Side-chain changes in a minibinder against a Solirubrobacterales response regulator

The target is a response regulator transcription factor from Solirubrobacterales, or possibly one domain of it.

Target sequence: MLRVFIADDSLGFGTLAAAWLEVHDDIEVVGAVRSAAEALEAVVPAAPDVVILDRLLPQPEHSLEVLAHVRRHLPGAAVLLVSGMPDDELGQEAARTGADGHVSKAANAEALTQAVRRVAARGPGPAPS

Starting binder sequence: MTREEMAKIFEEALSEAAGKPKMKKYKQEFIRLAEEYNPNATDEEYLDFMSRMIEAARLIAAQ

Structure prediction before any mutation:
């Protein structure tokens, strides 16, 4: 069972992502929160394998705080960065922040699921060059 | 496509997925989001969001 936690403050993306992912019987969304404060409280008890993390939550520094918290307390969890920015910029942002992967919020269900499975299979750490 | 036409397609997609346990889980939130989607959204933004909820419902229906 692949356990996914979602931290995103946009209208509806968290619900869409959860529904899209849980179409697959081997994926469970174990938490979905709309703020960095909620993520800081809930993500460690949820013990996810993958954290889907909004780049702006609502500011970049709040998102980075959640990433650091996950790295410190859940060293086995992968972090998948999401944002509304174009895919080419999002990849550079993921490399800069140290996230394990990235996907645009404009992505469809297949692309989101593939991104989640990719970072889960690889585990935490930079993508191979 | 108009917002009204998209809303009708969305209602049809929910109906097609009715009875699936996962649709019961998400149905109320999907309805709320369709009714309360950002009132300042452009038609393009609204239609894009609605099409994504329709996709989710249809994926559930196909299980």
């Amino acid at each position: 069972m692949l356990r996914v936690f979602i931290a995103d403050d946009s209208l509806g993306f968290g619900t869409l992502a959860a529904a899209w992912l849980e179409v697959h019987d081997d994926i469970e969304v174990v938490g979905a929160v709309r703020s960095a404060a909620e993520a800081l409280e809930a993500v460690v008890p949820a013990a996810p394998d993958v954290v889907i993390l909004d780049r702006l939550l609502p500011q970049p520094e709040h998102s980075l705080e959640v990433l650091a918290h996950v790295r410190r307390h859940l060293p086995g969890a992968a972090v998948l960065l999401v944002s509304g920015m174009p895919d080419d910029e999002l990849g550079q942002e993921a490399a800069r922040t140290g996230a394990d992967g990235h996907v645009s919020k404009a992505a469809n269900a297949e692309a989101l699921t593939q991104a989640v499975r990719r970072v889960a299979a690889r585990g935490p750490g930079p993508a191979p060059s | 496509m108009t917002r009204e036409e998209m809303a009708k397609i969305f209602e049809e997609a929910l109906s097609e997925a009715a009875g699936k346990p996962k649709m019961k889980k998400y149905k109320q939130e999907f309805i709320r989001l369709a009714e309360e989607y950002n009132p300042n959204a452009t038609d393009e933004e609204y239609l894009d969001f609605m099409s994504r909820m329709i996709e989710a419902a249809r994926l559930i229906a196909a299980q």

All structures and outcomes here are computed predictions of interface quality, and none has been checked by experiment.

1. K8R+I54V+A56G ranks lower than the starting design, which serves as the reference. Binder residues K8, in helix 1, and I54, in helix 3, have no lasting contact with the target, while A56, also in helix 3, grazes the target's A19 and W20. The mutant cannot be placed with confidence. Glycine may loosen the helix as well as remove that light contact, but its effect cannot be separated from the other two changes.

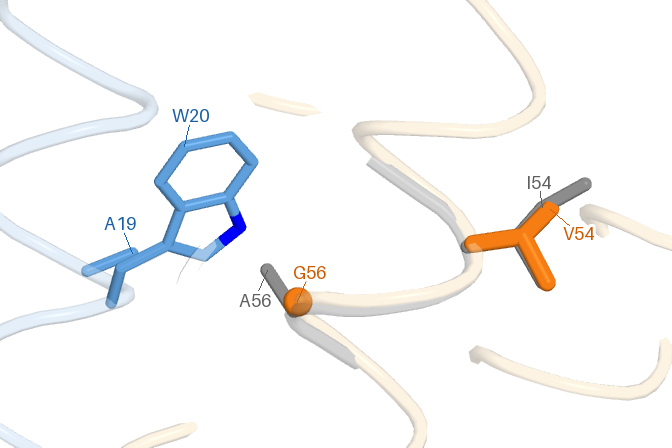
A56G and I54V with target A19 and W20, showing old side chains in gray, new ones in orange and target residues in blue. Throughout, dashed lines are the polar contacts of just the one model drawn; a bond that most other predictions lack is treated as absent in the text.

2. Y26F+E29R+L33M is strongly disfavored by the calculation. In helix 2 of the reference, Y26 lies against target A18 and A19 and hydrogen-bonds to target E22, E29 rests on target T15, and L33 covers target G12 and T15. The mutant removes a hydroxyl, reverses a charge and makes a nonpolar side chain more flexible, all along one face. No reliable pose emerges to show which matters.

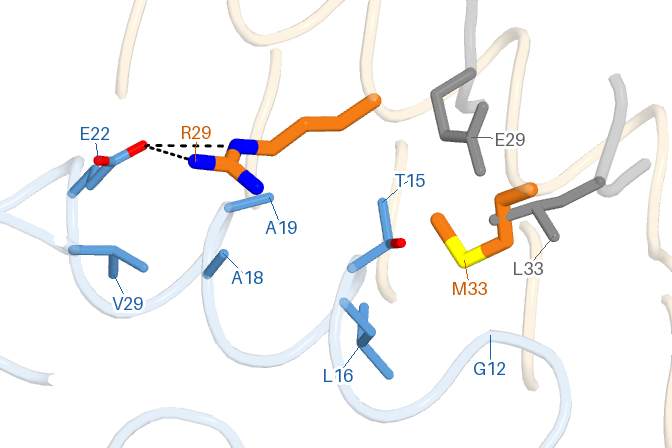
E29R and L33M amid target residues including G12, T15, L16 and A19.

3. K27R leaves the ranking about where it was, and the reference is kept. Neither lysine nor arginine at this helix 2 position holds a contact with the target, and the positive charge is conserved, so the interface presumably sees little difference.

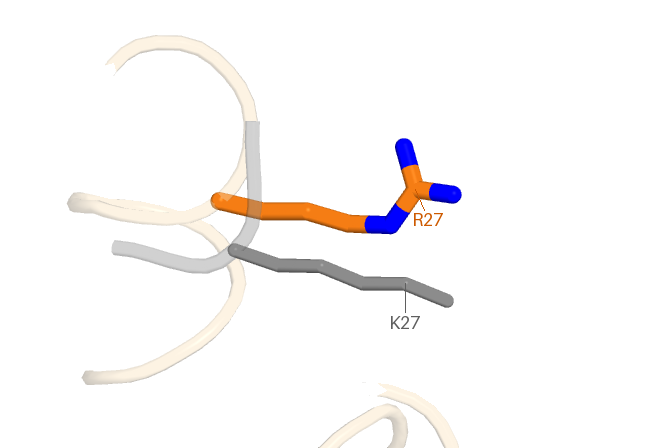
K27R, with no target residue near enough to be drawn.

4. With R52F+L59Y+Q63I, computed binding goes down sharply. The binder's R52, in helix 3, lies against target L16, W20 and A106 and hydrogen-bonds to the target backbone at K105, A106 and A107. Farther along, L59 and the terminal Q63 both touch target V23, and Q63 also bonds to its backbone. The mutant has no dependable pose. Phenylalanine and isoleucine side chains cannot supply those hydrogen bonds, a plausible cause, though no single change is isolated.

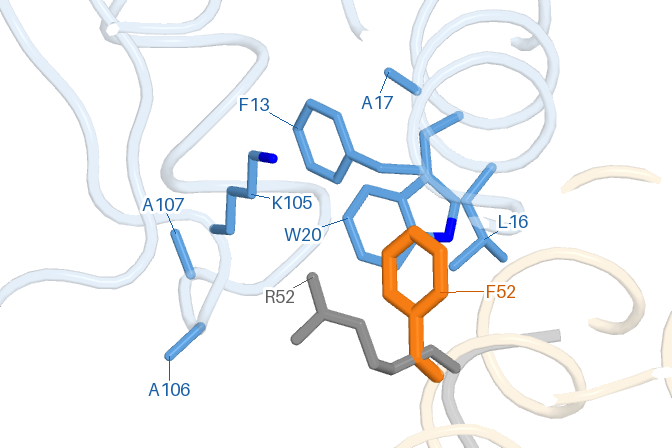
R52F laid onto the reference pose, with target residues including L16, W20 and K105 to A107.

5. A41F ranks far higher and becomes the reference. Alanine in this binder loop makes no persistent contact, whereas phenylalanine reaches L11, in a loop of the target. Leucine offers a purely nonpolar surface, and covering it with a broad aromatic ring is the likely source of the gain. The change extends the interface from a position that had no contact to give up.

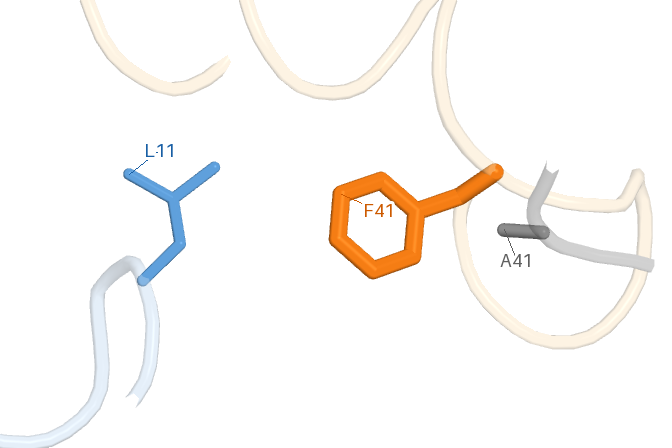
A41F beside target L11.

6. Y26R, made on the reference that now carries F41, is disfavored. The helix 2 tyrosine lies against target A18 and A19, with hydrogen bonds to the A18 backbone and to target E22. Arginine keeps the packing, loses the backbone bond and forms a salt bridge with E22, while binder E29 gains a hydrogen bond to target T15. These contacts do not readily explain the decline, and they show that an added salt bridge need not improve a prediction.

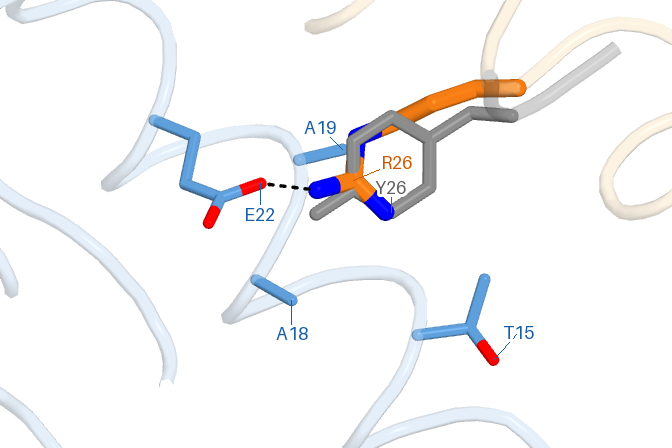
Y26R with target T15, A18, A19 and E22.

7. F41G+F49M+I54T ranks far lower. Glycine gives up the binder loop's contact with target L11. In helix 3, F49 spans target G12 and L16, but methionine retains only G12, and position 54 stays out of contact as either residue. The two losses of nonpolar packing probably account for the fall, in shares that this mutant cannot resolve.

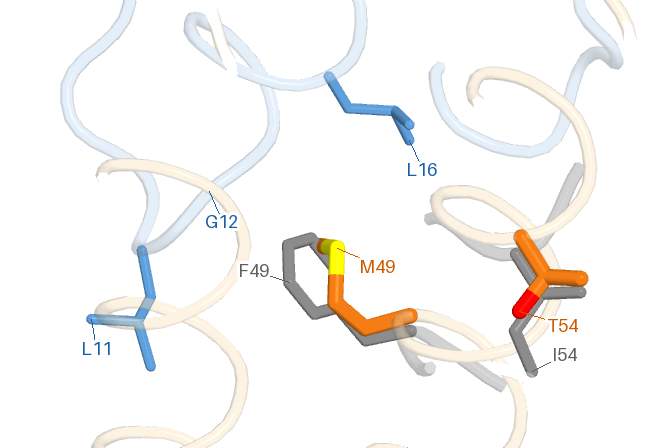
F49M and I54T with target L11, G12 and L16.

8. Computed binding drops steeply for K22P+F49Q+A56F. The binder's K22, in helix 2, hydrogen-bonds to the target backbone at E22 and V23 and pairs with target D25, whereas proline merely rests against V23. In helix 3, Q49 loses the contacts with target G12 and L16, and F56 presses on target W20, which alanine only brushed. The binder shifts, and its R52 loses its packing against W20 and its hold on target A106. Changes can thus disturb a residue that is itself unaltered.

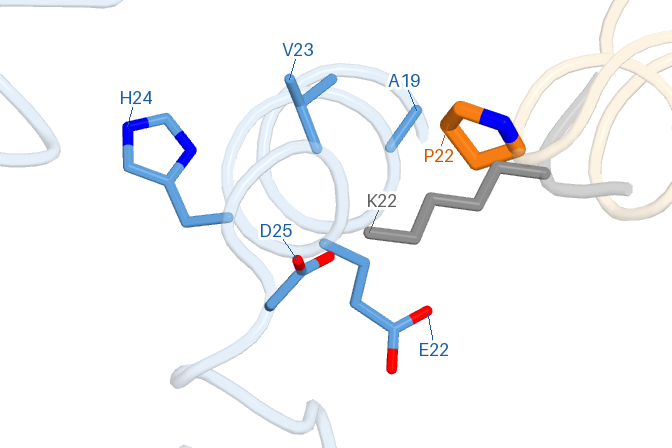
K22P with target A19 and E22 to D25.

9. The calculation strongly disfavors F30L+Y37H+M53E. In helix 2 of the reference, F30 sits on target T15 and A19, and Y37 both packs against target L11 and bonds to its backbone. M53, in helix 3, lightly touches target L16. The mutant's placement is uncertain. Shrinking two aromatic side chains and setting a charge beside a leucine could each be costly on this largely nonpolar surface.

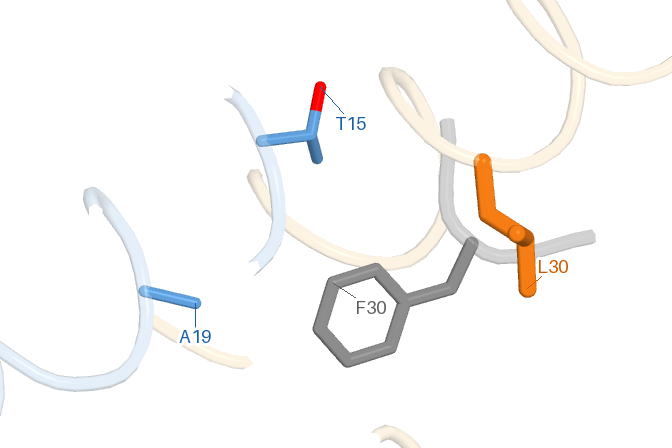
F30L laid onto the reference pose, with target T15 and A19.

10. Y26M ranks far below the reference. Methionine is flexible and lacks the hydroxyl with which this helix 2 tyrosine bonds to target E22 and the backbone of target A18. No trustworthy pose is obtained, however, so the contacts cannot establish whether those missing bonds or something about methionine itself is responsible.

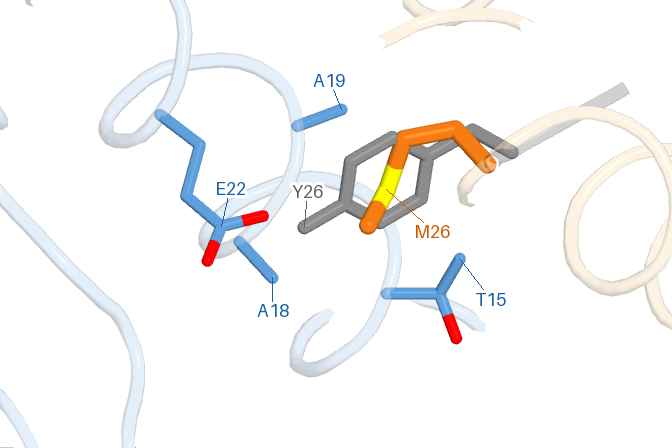
Y26M with target T15, A18, A19 and E22.

11. R52L sends computed binding far down. Leucine preserves the helix 3 packing against target L16 and W20, but it no longer touches target A106 or bonds to the backbone of K105, A106 and A107. A backbone hydrogen bond with W20 also disappears. Nonpolar contact alone therefore seems insufficient here. Arginine offers both a hydrocarbon stem to lie along the target helix and a tip with several hydrogen-bond donors suited to the carbonyls of a loop.

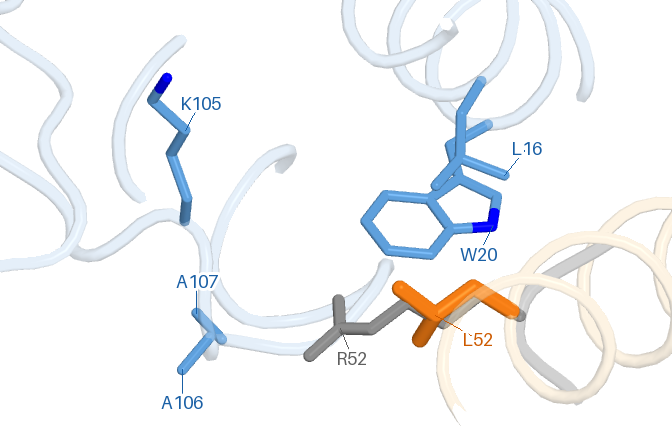
R52L with target L16, W20, K105, A106 and A107.

12. E29L+E36M+R52M is heavily disfavored. The two helix 2 glutamates of the reference lean on target T15 and L11, respectively, and no secure pose shows what their nonpolar replacements do. Methionine at binder position 52, like leucine, cannot reproduce arginine's bonds to the target loop. That loss could be enough to explain the result, leaving the effects of the other two changes unknown.

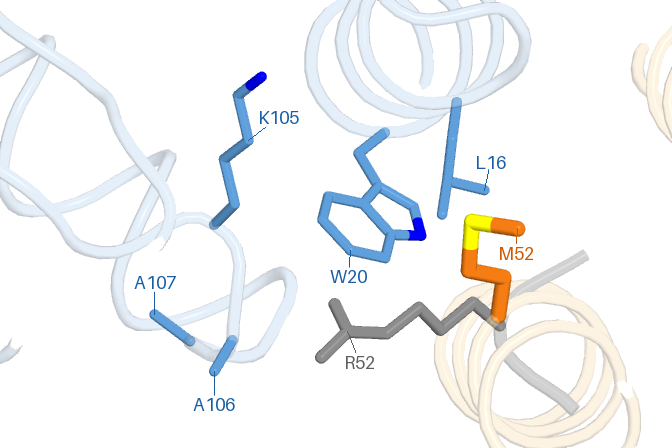
R52M with target L16, W20 and K105 to A107.

13. For K22E, the ranking is far lower. The binder's lysine donates hydrogen bonds to the backbone of target E22 and V23 and forms a salt bridge with target D25. Glutamate can do neither, and it would bring a negative charge close to two acidic target residues. Repulsion and lost bonding are a reasonable inference, although the mutant yields no convincing pose in which to see them.

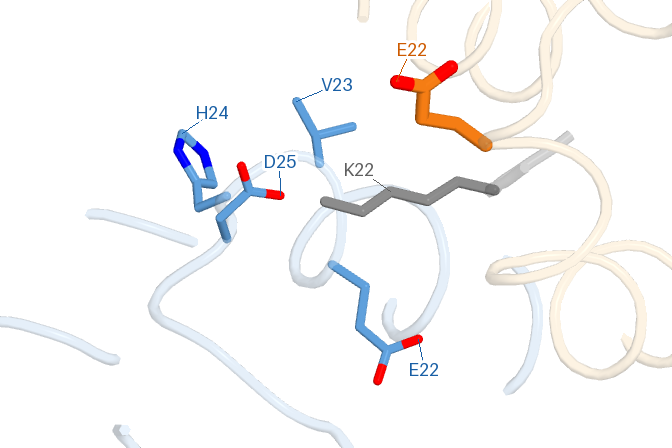
K22E laid onto the reference pose, with target E22, V23, H24 and D25.

14. F41M lowers computed binding. Methionine in the binder loop only skims target L11, where phenylalanine packs against it, and binder F49 also loses its contact with target L16. Both side chains are hydrophobic, so the difference probably lies in shape: a rigid, flat ring may cover the leucine better than a narrow, mobile chain.

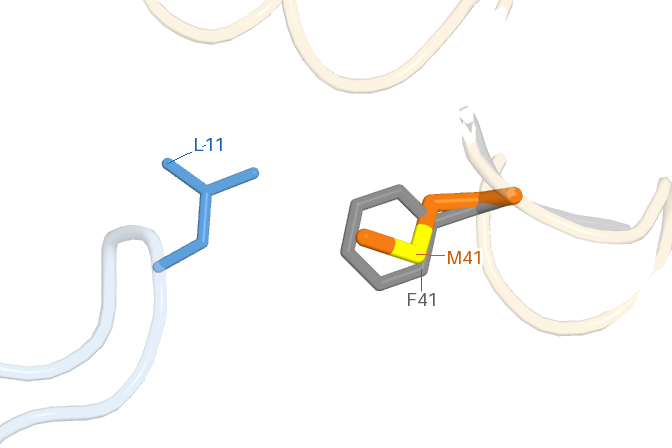
F41M beside target L11.

15. F41G on its own is strongly disfavored. With no side chain, this loop position has no sustained contact with target L11, and the loop may also become more mobile. The change is thus sufficient for a large decline without its two companions from mutant 7. Phenylalanine, methionine and glycine rank in the same order as their contact with L11.

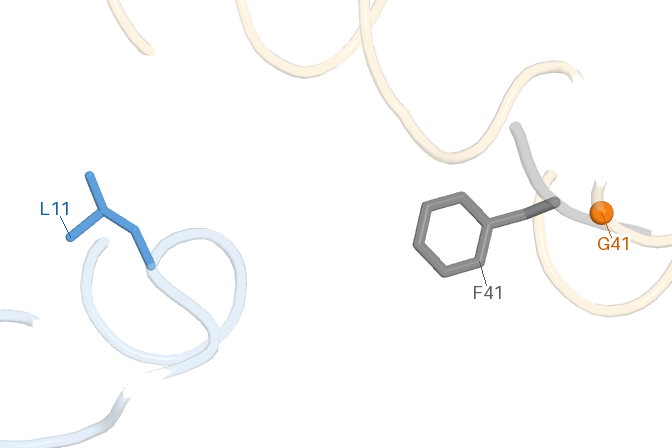
F41G beside target L11.

16. A56V ranks about level with the reference and is not carried forward. Alanine at this helix 3 position makes glancing contact with target L16, A19 and W20. Valine settles more fully against A19 and W20, and binder Q63 gains a hydrogen bond to the backbone of target V23. There appears to be room for a slightly larger side chain, but the added contacts bring no clear predicted benefit.

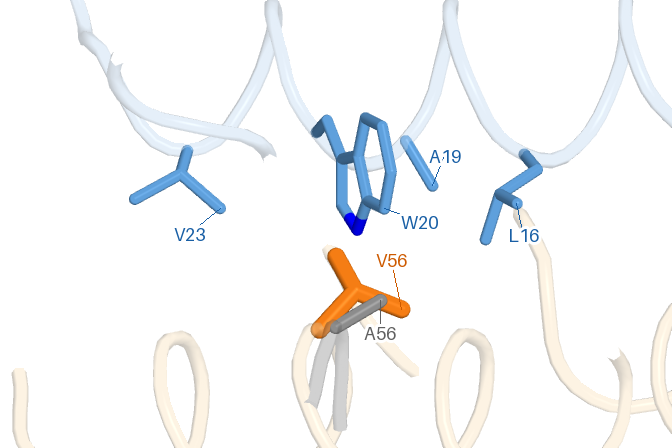
A56V with target L16, A19, W20 and V23.

17. With A56L, computed binding falls a long way. The light contacts of alanine with target L16, A19 and W20 give way to a complex that cannot be modelled with confidence. Since valine is tolerated, the longer leucine may exceed the space between binder helix 3 and the target helix. The shifted pose of mutant 8, which has phenylalanine here among other changes, is consistent with that reading.

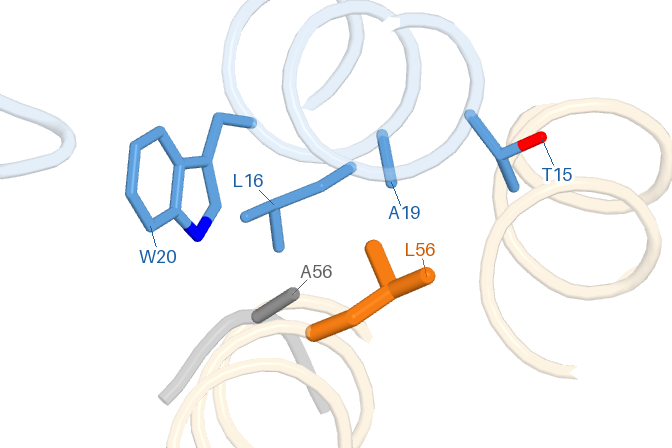
A56L laid onto the reference pose, with target T15, L16, A19 and W20.

18. R3K+Y26N+P39K is favored by the calculation and becomes the reference, with F41 retained. Binder positions 3, in helix 1, and 39, in helix 2, have no stable target contact before or after. N26 gives up tyrosine's hydrogen bonds and only brushes target T15 and A19, so those bonds are dispensable in this setting. Meanwhile binder E55, in helix 3, gains packing against target W20 and a hydrogen bond to the backbone of target A109. These new contacts may underlie the improvement, which cannot be assigned to any one of the three changes.

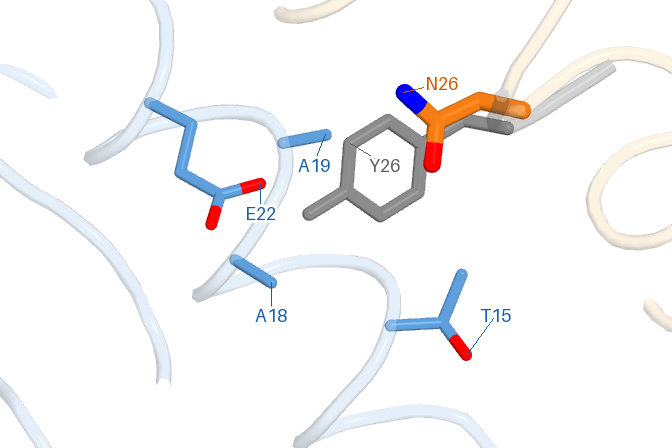
Y26N with target T15, A18, A19 and E22.

19. F30L ranks far lower than the new reference. The helix 2 phenylalanine lies over target T15 and A19, and with leucine the binder has no well-defined placement. Those small target side chains probably leave a shallow surface that a broad ring fills better than a shorter, branched chain. The ring may also help hold the binder's own helices together.

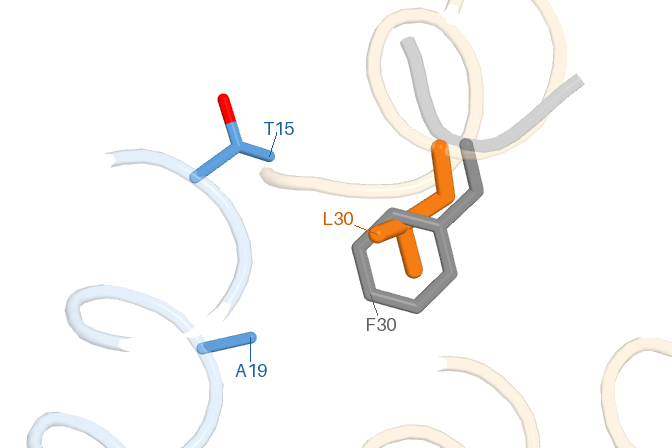
F30L with target T15 and A19.

The best design overall is mutant 18, which carries R3K+Y26N+P39K+A41F relative to the start. It ranks far higher than the starting design, and its interface is predicted with confidence.

Final binder sequence: MTKEEMAKIFEEALSEAAGKPKMKKNKQEFIRLAEEYNKNFTDEEYLDFMSRMIEAARLIAAQ

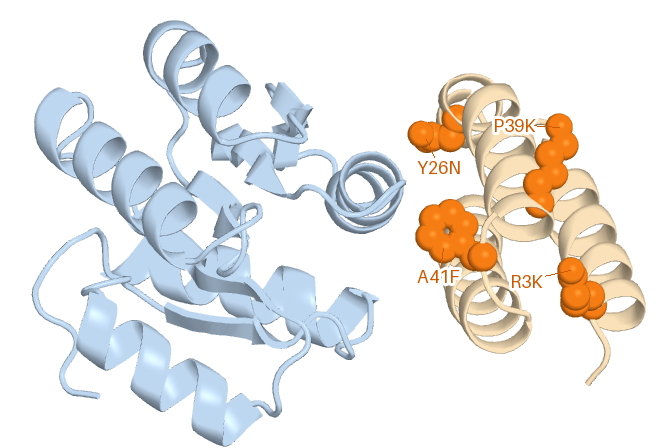
The whole final complex, with the target in pale blue, the binder in pale orange and the side chains that differ from the start as orange spheres.

Against this target, the predictions favor a binder that covers the largely nonpolar strip of L11, G12, T15, L16, A19 and W20. Single changes support phenylalanine at binder position 41, over target L11, and at position 30, over target T15 and A19. Binder E29, L33, E36, Y37, F49 and E55 complete that cover in the model, although none is tested alone. The predictions also favor two positively charged hydrogen-bond donors on the binder: R52, which reaches the target backbone from K105 to A107, and K22, which meets target D25 and the backbone of target E22 and V23.

Binder position 56 is best kept small, as alanine or valine. Position 26 follows no simple rule, since arginine and methionine rank below tyrosine while asparagine is favored in the company of two other changes. The changes to avoid, by these predictions, are an acid at binder position 22, a purely nonpolar side chain at 52, a leucine-sized one at 56, and loss of the aromatic ring at 30 or 41.